# Fitting a nanobody to a Trm112 family protein

A leucine sits in a strikingly oily loop of this target, preceded by isoleucine and methionine and followed by proline. The protein is a member of the Trm112 family from environmental samples, and the sequence used here may be just one domain of it. The binder was a nanobody, whose three variable loops are called CDR1, CDR2 and CDR3.

Target sequence: MNRKMLEILACPIDKFHPLELFANKSDDEKVAEGTLYCQECSRFFPIIDEIPIMLPDELRDKKQDIEFLKRNIKELPEKIVKQASPWHL

Starting nanobody: QVQLVESGGGLVQAGGSLRLSCAASGFTGSIYAAAWYRQAPGKEREWVAAIIPITGSTRYADSVKGRFTISRDNAKNTVYLQMNSLKPEDTAVYYCNVYILDSSGDFGNYWGQGTQVTVSA

Structure prediction before any mutation:
Amino acid sequence: MNRKMLEILACPIDKFHPLELFANKSDDEKVAEGTLYCQECSRFFPIIDEIPIMLPDELRDKKQDIEFLKRNIKELPEKIVKQASPWHL
Amino acid sequence: QVQLVESGGGLVQAGGSLRLSCAASGFTGSIYAAAWYRQAPGKEREWVAAIIPITGSTRYADSVKGRFTISRDNAKNTVYLQMNSLKPEDTAVYYCNVYILDSSGDFGNYWGQGTQVTVSA
């Protein structure tokens, strides 16, 4: 994901802007792996291989999302790991 | 501009099959997710199937599981819905929904105009 996208990204569910970024693998221009978080609806959105998974709940894969949270647990706050929507650890 | 063209709808007898196509054009980059929705007269639009290539996931609504298969052709930027063992209850307008990530890292969500599927008894 290009970091400049943070200036325009809104939650796909409620249109809230700005989204909060938690970068795990990144440089000055791009985020290869990380998490976007909407403080309004408490949803998290994975960034995998530079692609932000900005999808509604019915298009999300629970197994894959849970594995993502486990893989990123050290980089994420409790509000995401333990409390976020659509699911958490 | 992104354009989605759905095709493959029509009239079919119960137990028959149809294959819907959704061809996407007018963008740089790739389709990173796609879904099919449907809306019957007097009902709300409902989700039918989704494909998310980056996670390797395909998913289906319970009402169509085992009968419908979503797939895509990356070279053609086309998403398919193979519908087998069709029932009168499958009668609806079917909509393609596509998520595109362009080469600049910008992304968008797009809907087709719909294609009618009618299943007769």

Every structure and binding outcome here came from computation rather than experiment. Each design was made from the current lead and compared with it. Residues are numbered sequentially along each chain, without an antibody numbering scheme.

## CDR3 and the target's N-terminal end

G105M, in CDR3, was predicted to strengthen binding greatly. The starting nanobody had no reliable placement on the target, whereas this design settled with Met105 against the target's Asn2 and Met5. Methionine supplies a flexible nonpolar side chain where glycine has none, which may have given the loop a foothold. This became the current lead.

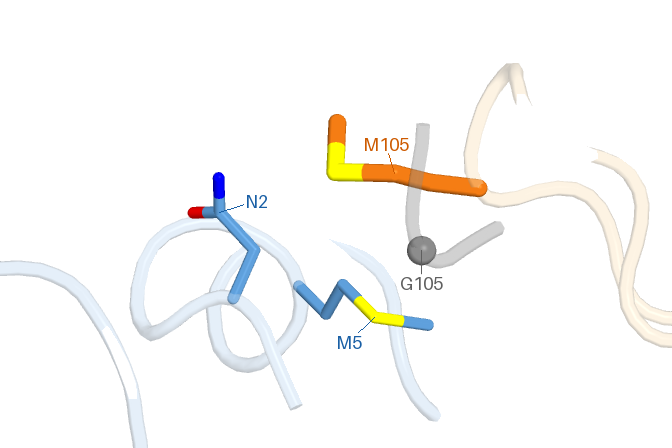
G105M, with the old residue in gray, the new side chain in orange and the target's Asn2 and Met5 in blue. Each close-up shows one of several predicted models, with close polar atoms joined by dashes; some don't hold up in repeat predictions, and the text doesn't count them.

## CDR1, CDR2 and the central loop

With Y32F in CDR1 and Y99D in CDR3, computed binding went down sharply. The binder's Tyr32 had rested on the target's Ile51, Ile53 and Leu55 and hydrogen-bonded to the Met54 backbone, while Tyr99 had covered Leu55, Pro56 and Leu59. The new design could not be placed with confidence. Removing a hydroxyl, putting a charge beside an oily patch, or both could have been responsible.

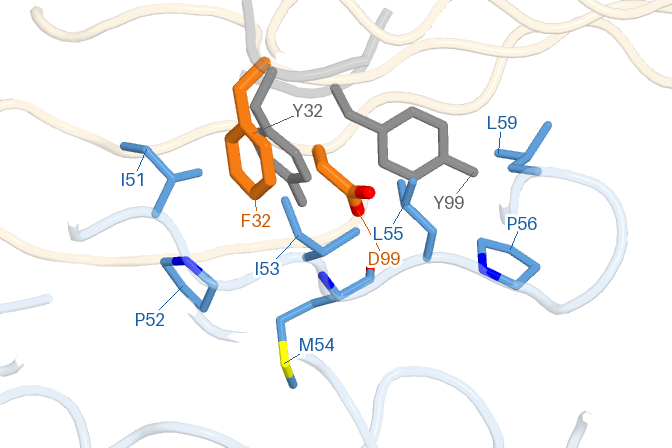
Y32F and Y99D beside the target's Ile51 to Pro56 and Leu59.

The CDR2 pair I54L and S57N was expected to hurt badly. In the current lead, Ile54 lay against the target's Asp49, and Ser57 touched and hydrogen-bonded to its Asp61. Both mutations changed shape while keeping the general chemistry, yet no dependable arrangement remained.

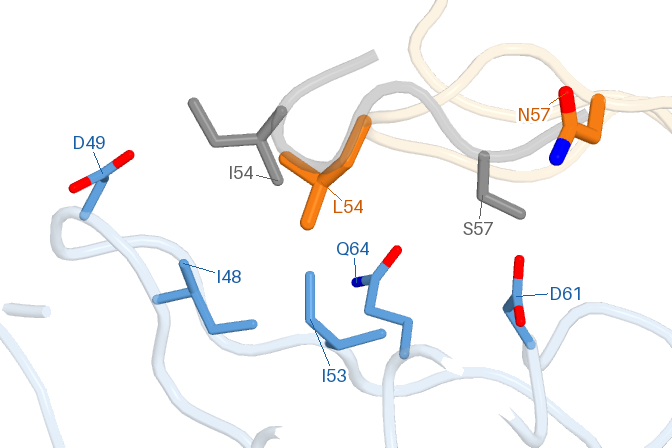
I54L and S57N near the target's Ile48, Asp49 and Asp61.

A50T, also in CDR2, was predicted to boost binding. Alanine had only grazed the target's Leu59, but threonine packed against it. The somewhat larger, branched side chain probably filled a small gap. Thr50 joined Met105 in the current lead.

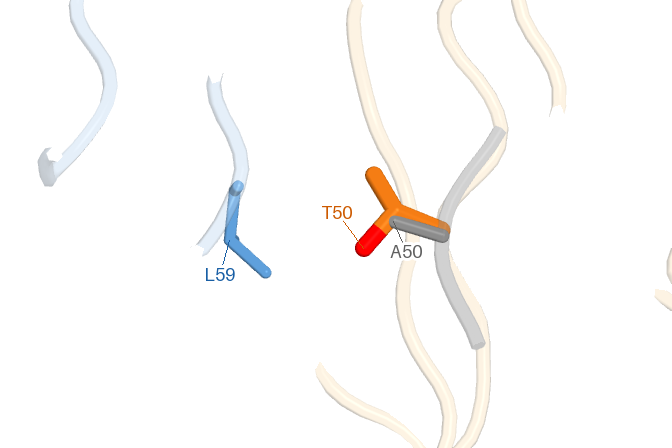
A50T next to the target's Leu59.

Computed binding fell steeply with I54S. The binder's Ile54 had by then been contacting both Asp49 and Ile53 of the target, and with serine there was no convincing complex. A small polar side chain probably could not replace that packing surface.

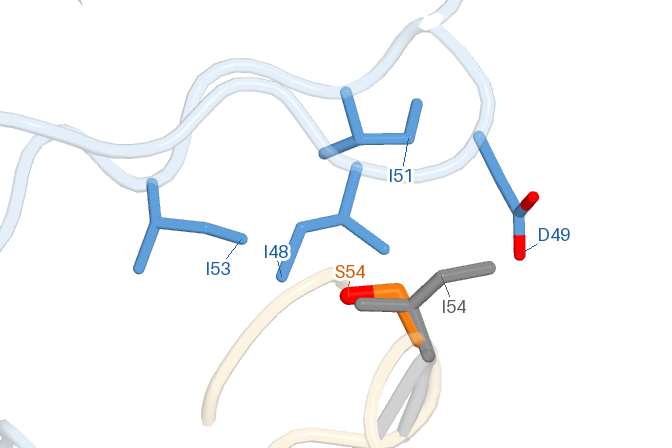
I54S among the target's Ile48, Asp49, Ile51 and Ile53.

Next door in CDR2, T55N was predicted to weaken binding. Threonine had hydrogen-bonded to the target's Gln64 through both backbone and side chain, while asparagine merely leaned on it. The binder's Ile54 gained contact with the target's Ile48, apparently too little compensation for the lost bonds.

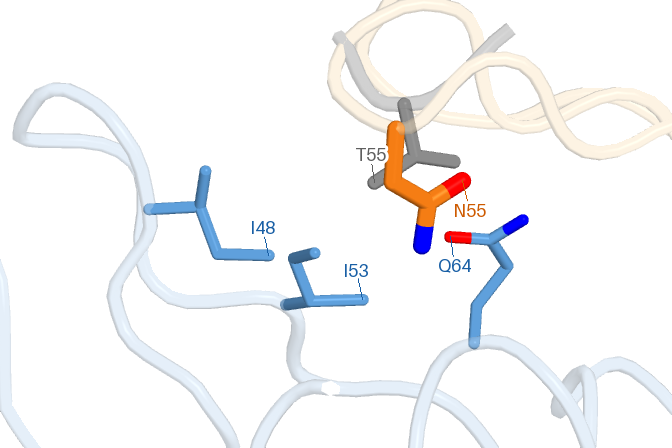
T55N with the target's Ile48, Ile53 and Gln64.

Combining Y32W in CDR1 with R59F in CDR2 was predicted to diminish binding severely. The binder's Arg59 had hydrogen-bonded to the target backbone at Glu58 and Arg60 and lain against Arg60 and Asp61. Phenylalanine cannot make those bonds, and tryptophan may have been too bulky for Tyr32's place on the central loop. The design had no trustworthy placement, and the two effects could not be separated.

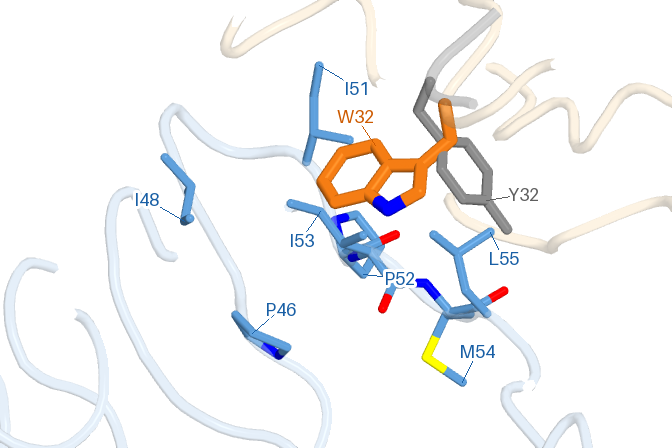
Y32W laid onto the earlier design's pose, near the target's Pro46, Ile48 and Ile51 to Leu55.

## The aromatic contacts and the polar rim

Y99F left computed binding essentially unchanged. Phenylalanine at this CDR3 position covered the target's Leu55, Pro56 and Leu59 just as tyrosine had, suggesting that the hydroxyl contributed little. The current lead kept Tyr99.

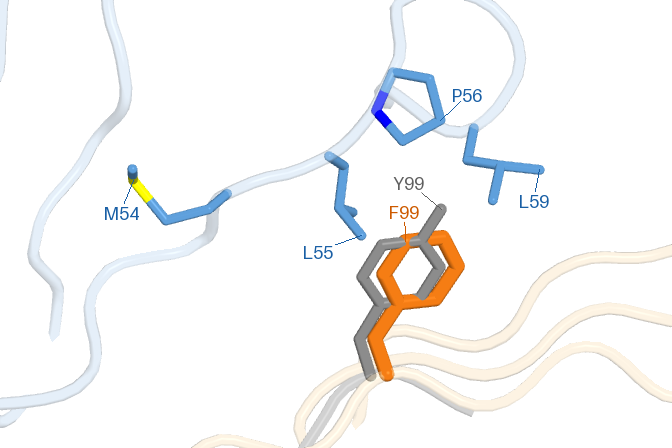
Y99F beside the target's Leu55, Pro56 and Leu59.

S57T, in CDR2, was expected to hurt a great deal. Threonine preserved serine's contact and hydrogen bond with the target's Asp61, but the binder's nearby Thr55 lost both its bonds to the target's Gln64. A single added methyl group may have shifted the loop enough to disturb a neighbor.

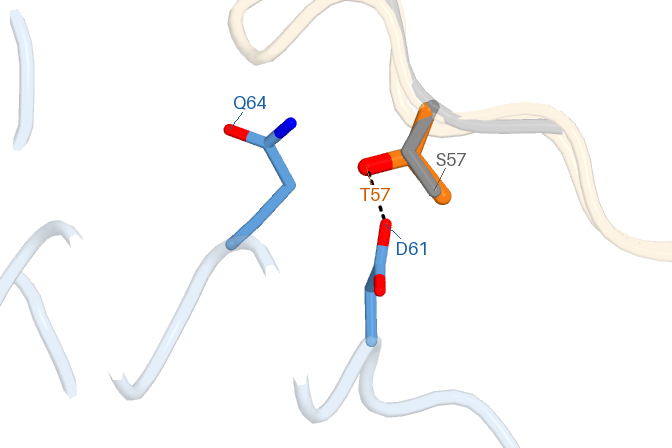
S57T with the target's Asp61 and Gln64.

Two CDR3 mutations, Y99T and F107L, together sent computed binding far down. Tyr99 had spanned the target's Leu55, Pro56 and Leu59, and Phe107 had sat on its Met5 and Leu9. With both rings replaced, the nanobody found no reliable position, perhaps because the smaller side chains left both nonpolar patches poorly covered.

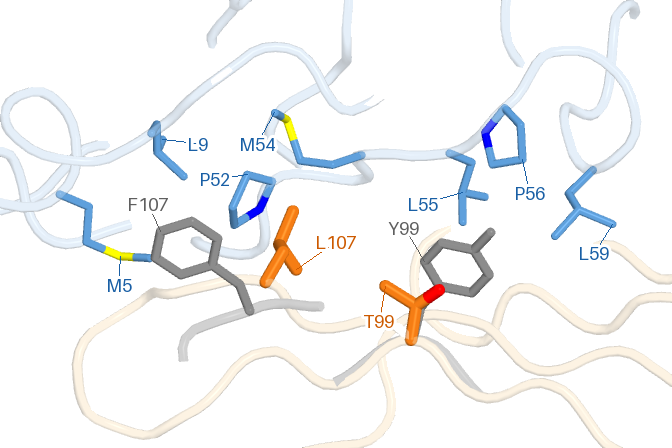
Y99T and F107L laid onto the earlier design's pose, near the target's Met5, Leu9, Leu55, Pro56 and Leu59.

Y32H, in CDR1, was predicted to weaken binding greatly. Histidine still touched the target's Ile53 and Leu55, but lost Ile51 and Met54, and its hydrogen bond went to the backbone of Pro52 instead of Met54. Elsewhere, the binder's Ala35 and Ile52 came off the target's Leu59 and Ile53, respectively, and framework Tyr37 lost its bond to the target's Glu58. The smaller ring seems to have changed how the nanobody sat.

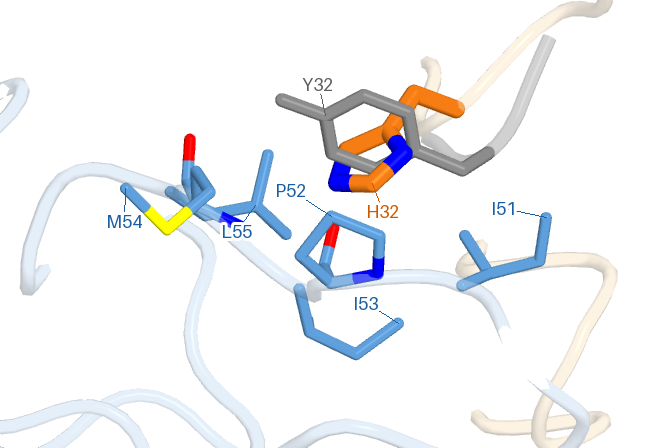
Y32H along the target's Ile51 to Leu55.

At the same position, Y32L was expected to hurt. Leucine retained only the target's Leu55 and offered no hydrogen bond, and the same contacts of the binder's Ala35, Tyr37 and Ile52 disappeared. Its Met105 did pick up the target's Ile8 and Leu9, which may be why the predicted loss was smaller than with histidine.

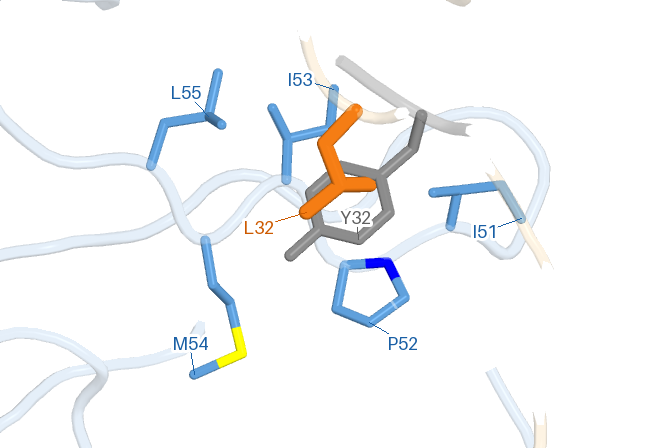
Y32L along the target's Ile51 to Leu55.

Computed binding dropped heavily when CDR2 carried I54E and S57G. Ile54 had packed on the target's Asp49 and Ile53, and Ser57 had bonded to its Asp61, but no credible complex emerged after the change. Glutamate may have been repelled by Asp49, while glycine removed the bonding hydroxyl and may have loosened the loop.

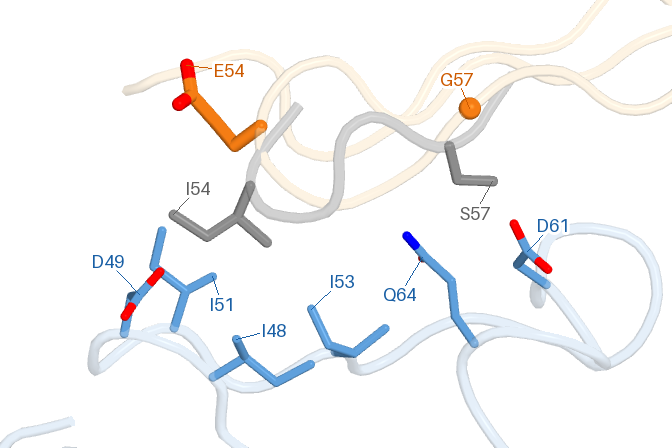
I54E and S57G near the target's Asp49, Ile53 and Asp61.

## The two flanks of the site

T55Y in CDR2, together with L101W in CDR3, was predicted to strengthen binding. Tyr55 gave up threonine's hydrogen bonds to the target's Gln64, but packed against its Ile48, Asp61 and Gln64 and bonded to Asp65. Where Leu101 had only brushed the target's Met5 and Pro52, Trp101 lay against both, plus Met1, Leu9 and Ile51.

The binder's Ile54 and Met105 also gained the target's Ile48 and Ile8, respectively, while its Ile52 and Ile54 left the target's Ile53 and its Ser57 stopped packing on Asp61. The larger rings plausibly reached surface that had been out of range, though neither was tested alone. Both were carried into the current lead.

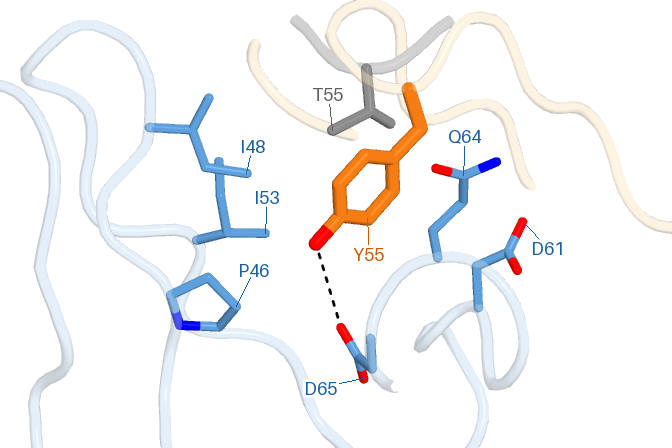
T55Y among the target's Ile48, Asp61, Gln64 and Asp65.

I54N, in CDR2, was predicted to diminish binding. Asparagine stayed against the target's Ile48 and hydrogen-bonded to its backbone, but let go of Asp49. Among other shifts, the binder's Tyr37 moved its packing from the target's Leu59 to Glu58, and its Tyr55 from Asp61 to Asp65. The new bond apparently did not make up for isoleucine's fit.

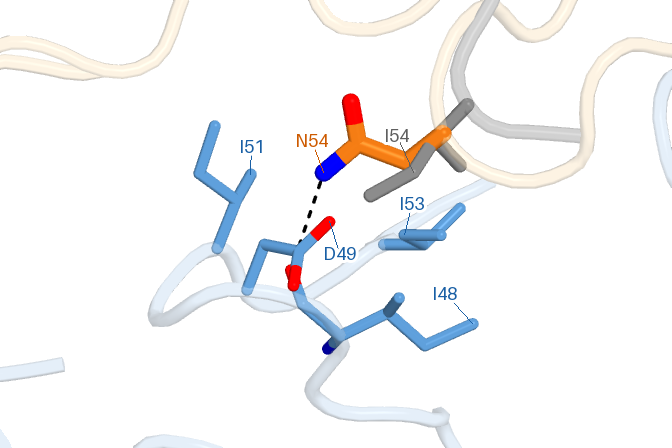
I54N with the target's Ile48, Asp49, Ile51 and Ile53.

## Around the target's Leu55 and Leu59

A35F, in CDR1, was expected to hurt severely. Phenylalanine kept alanine's contact with the target's Leu59 and added Leu55. However, the binder's Tyr32 lost its bond to the target's Met54 backbone, and its Tyr37 lost both the Glu58 bond and the Leu59 contact. The ring probably acted as a wedge in a space suited to a methyl group.

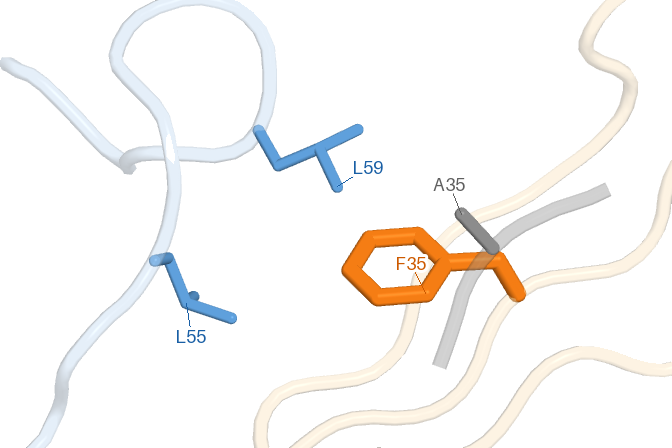
A35F facing the target's Leu55 and Leu59.

With S30T and Y32N in CDR1, computed binding went down. Position 30 scarcely reached the target's Ile51 either way. Asn32 held on to the target's Ile53 and the Met54 backbone bond but lost Ile51 and Leu55. Despite some new contacts in CDR2 and CDR3, the binder's Ala35 and Tyr37 left the target's Leu59, and its Trp47 left Glu58. This suggests that the bond alone could not stand in for tyrosine, although S30T may have contributed.

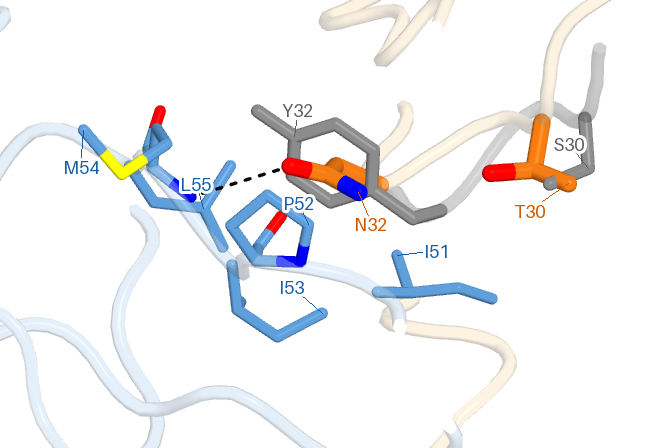
S30T and Y32N beside the target's Ile51 to Leu55.

I52V in CDR2 plus S103G in CDR3 was predicted to weaken binding sharply. Ile52 had packed on the target's Leu55, whereas the shorter valine only skimmed Leu55 and Leu59. Gly103 lost serine's faint touch on the target's Met5. Among several rearrangements, the binder's Tyr32 lost the target's Ile53, and its Trp101 gained Glu50 but lost Met1 and Leu9. Poorer central packing or a floppier CDR3 could explain the result.

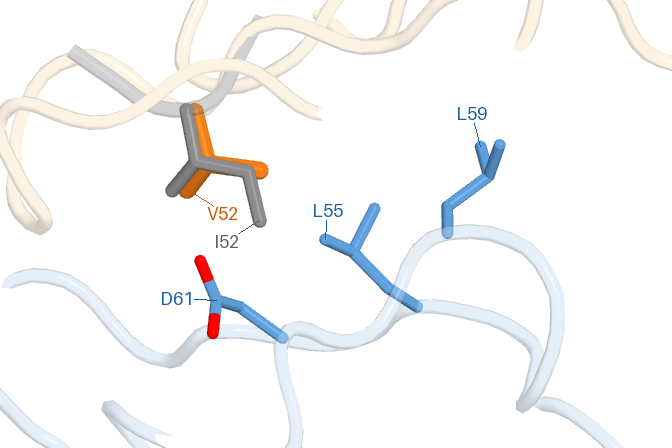
I52V near the target's Leu55, Leu59 and Asp61.

## The interface as a whole

The best design carried A50T, T55Y, L101W and G105M. Its computed binding was far stronger than that of the starting nanobody, and its interface was modelled with confidence.

Final nanobody: QVQLVESGGGLVQAGGSLRLSCAASGFTGSIYAAAWYRQAPGKEREWVATIIPIYGSTRYADSVKGRFTISRDNAKNTVYLQMNSLKPEDTAVYYCNVYIWDSSMDFGNYWGQGTQVTVSA

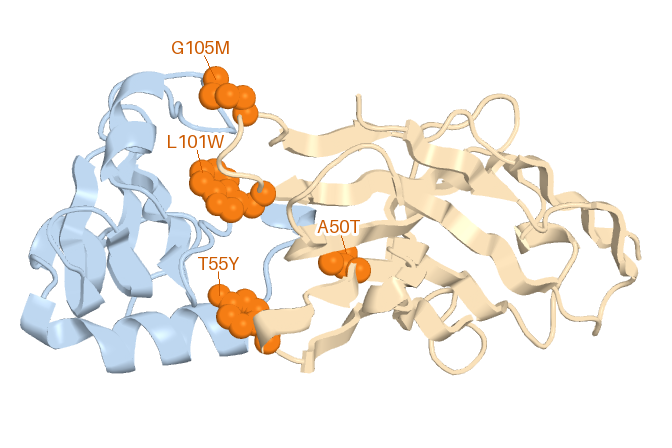
The final complex, with the target in pale blue, the binder in pale orange and side chains that differ from the start as orange spheres.

The predictions favored close nonpolar coverage of the target from Ile51 to Leu59. On the binder, that meant tyrosine at 32 for packing and a bond to the target's Met54 backbone, tyrosine or phenylalanine at 99, a small alanine at 35 and threonine at 50. Isoleucine at 52 also belonged to this core, though it was changed only as part of a pair.

Against the target's Met1, Met5, Ile8 and Leu9, the models favored large hydrophobic binder residues: Trp101, Met105 and Phe107, of which only Met105 was tested alone. On the opposite flank they favored isoleucine at 54, alongside Tyr55, Ser57 and Arg59 as hydrogen-bond partners for the target's Asp65, Asp61 and nearby backbone.

The changes to avoid, by these predictions, were bulk at binder position 35, branching at 57, polar replacements at 54 and any of the tested substitutes for Tyr32. Larger side chains were expected to help in designs where they reached uncovered surface, and to hurt where they cost neighboring residues their hydrogen bonds.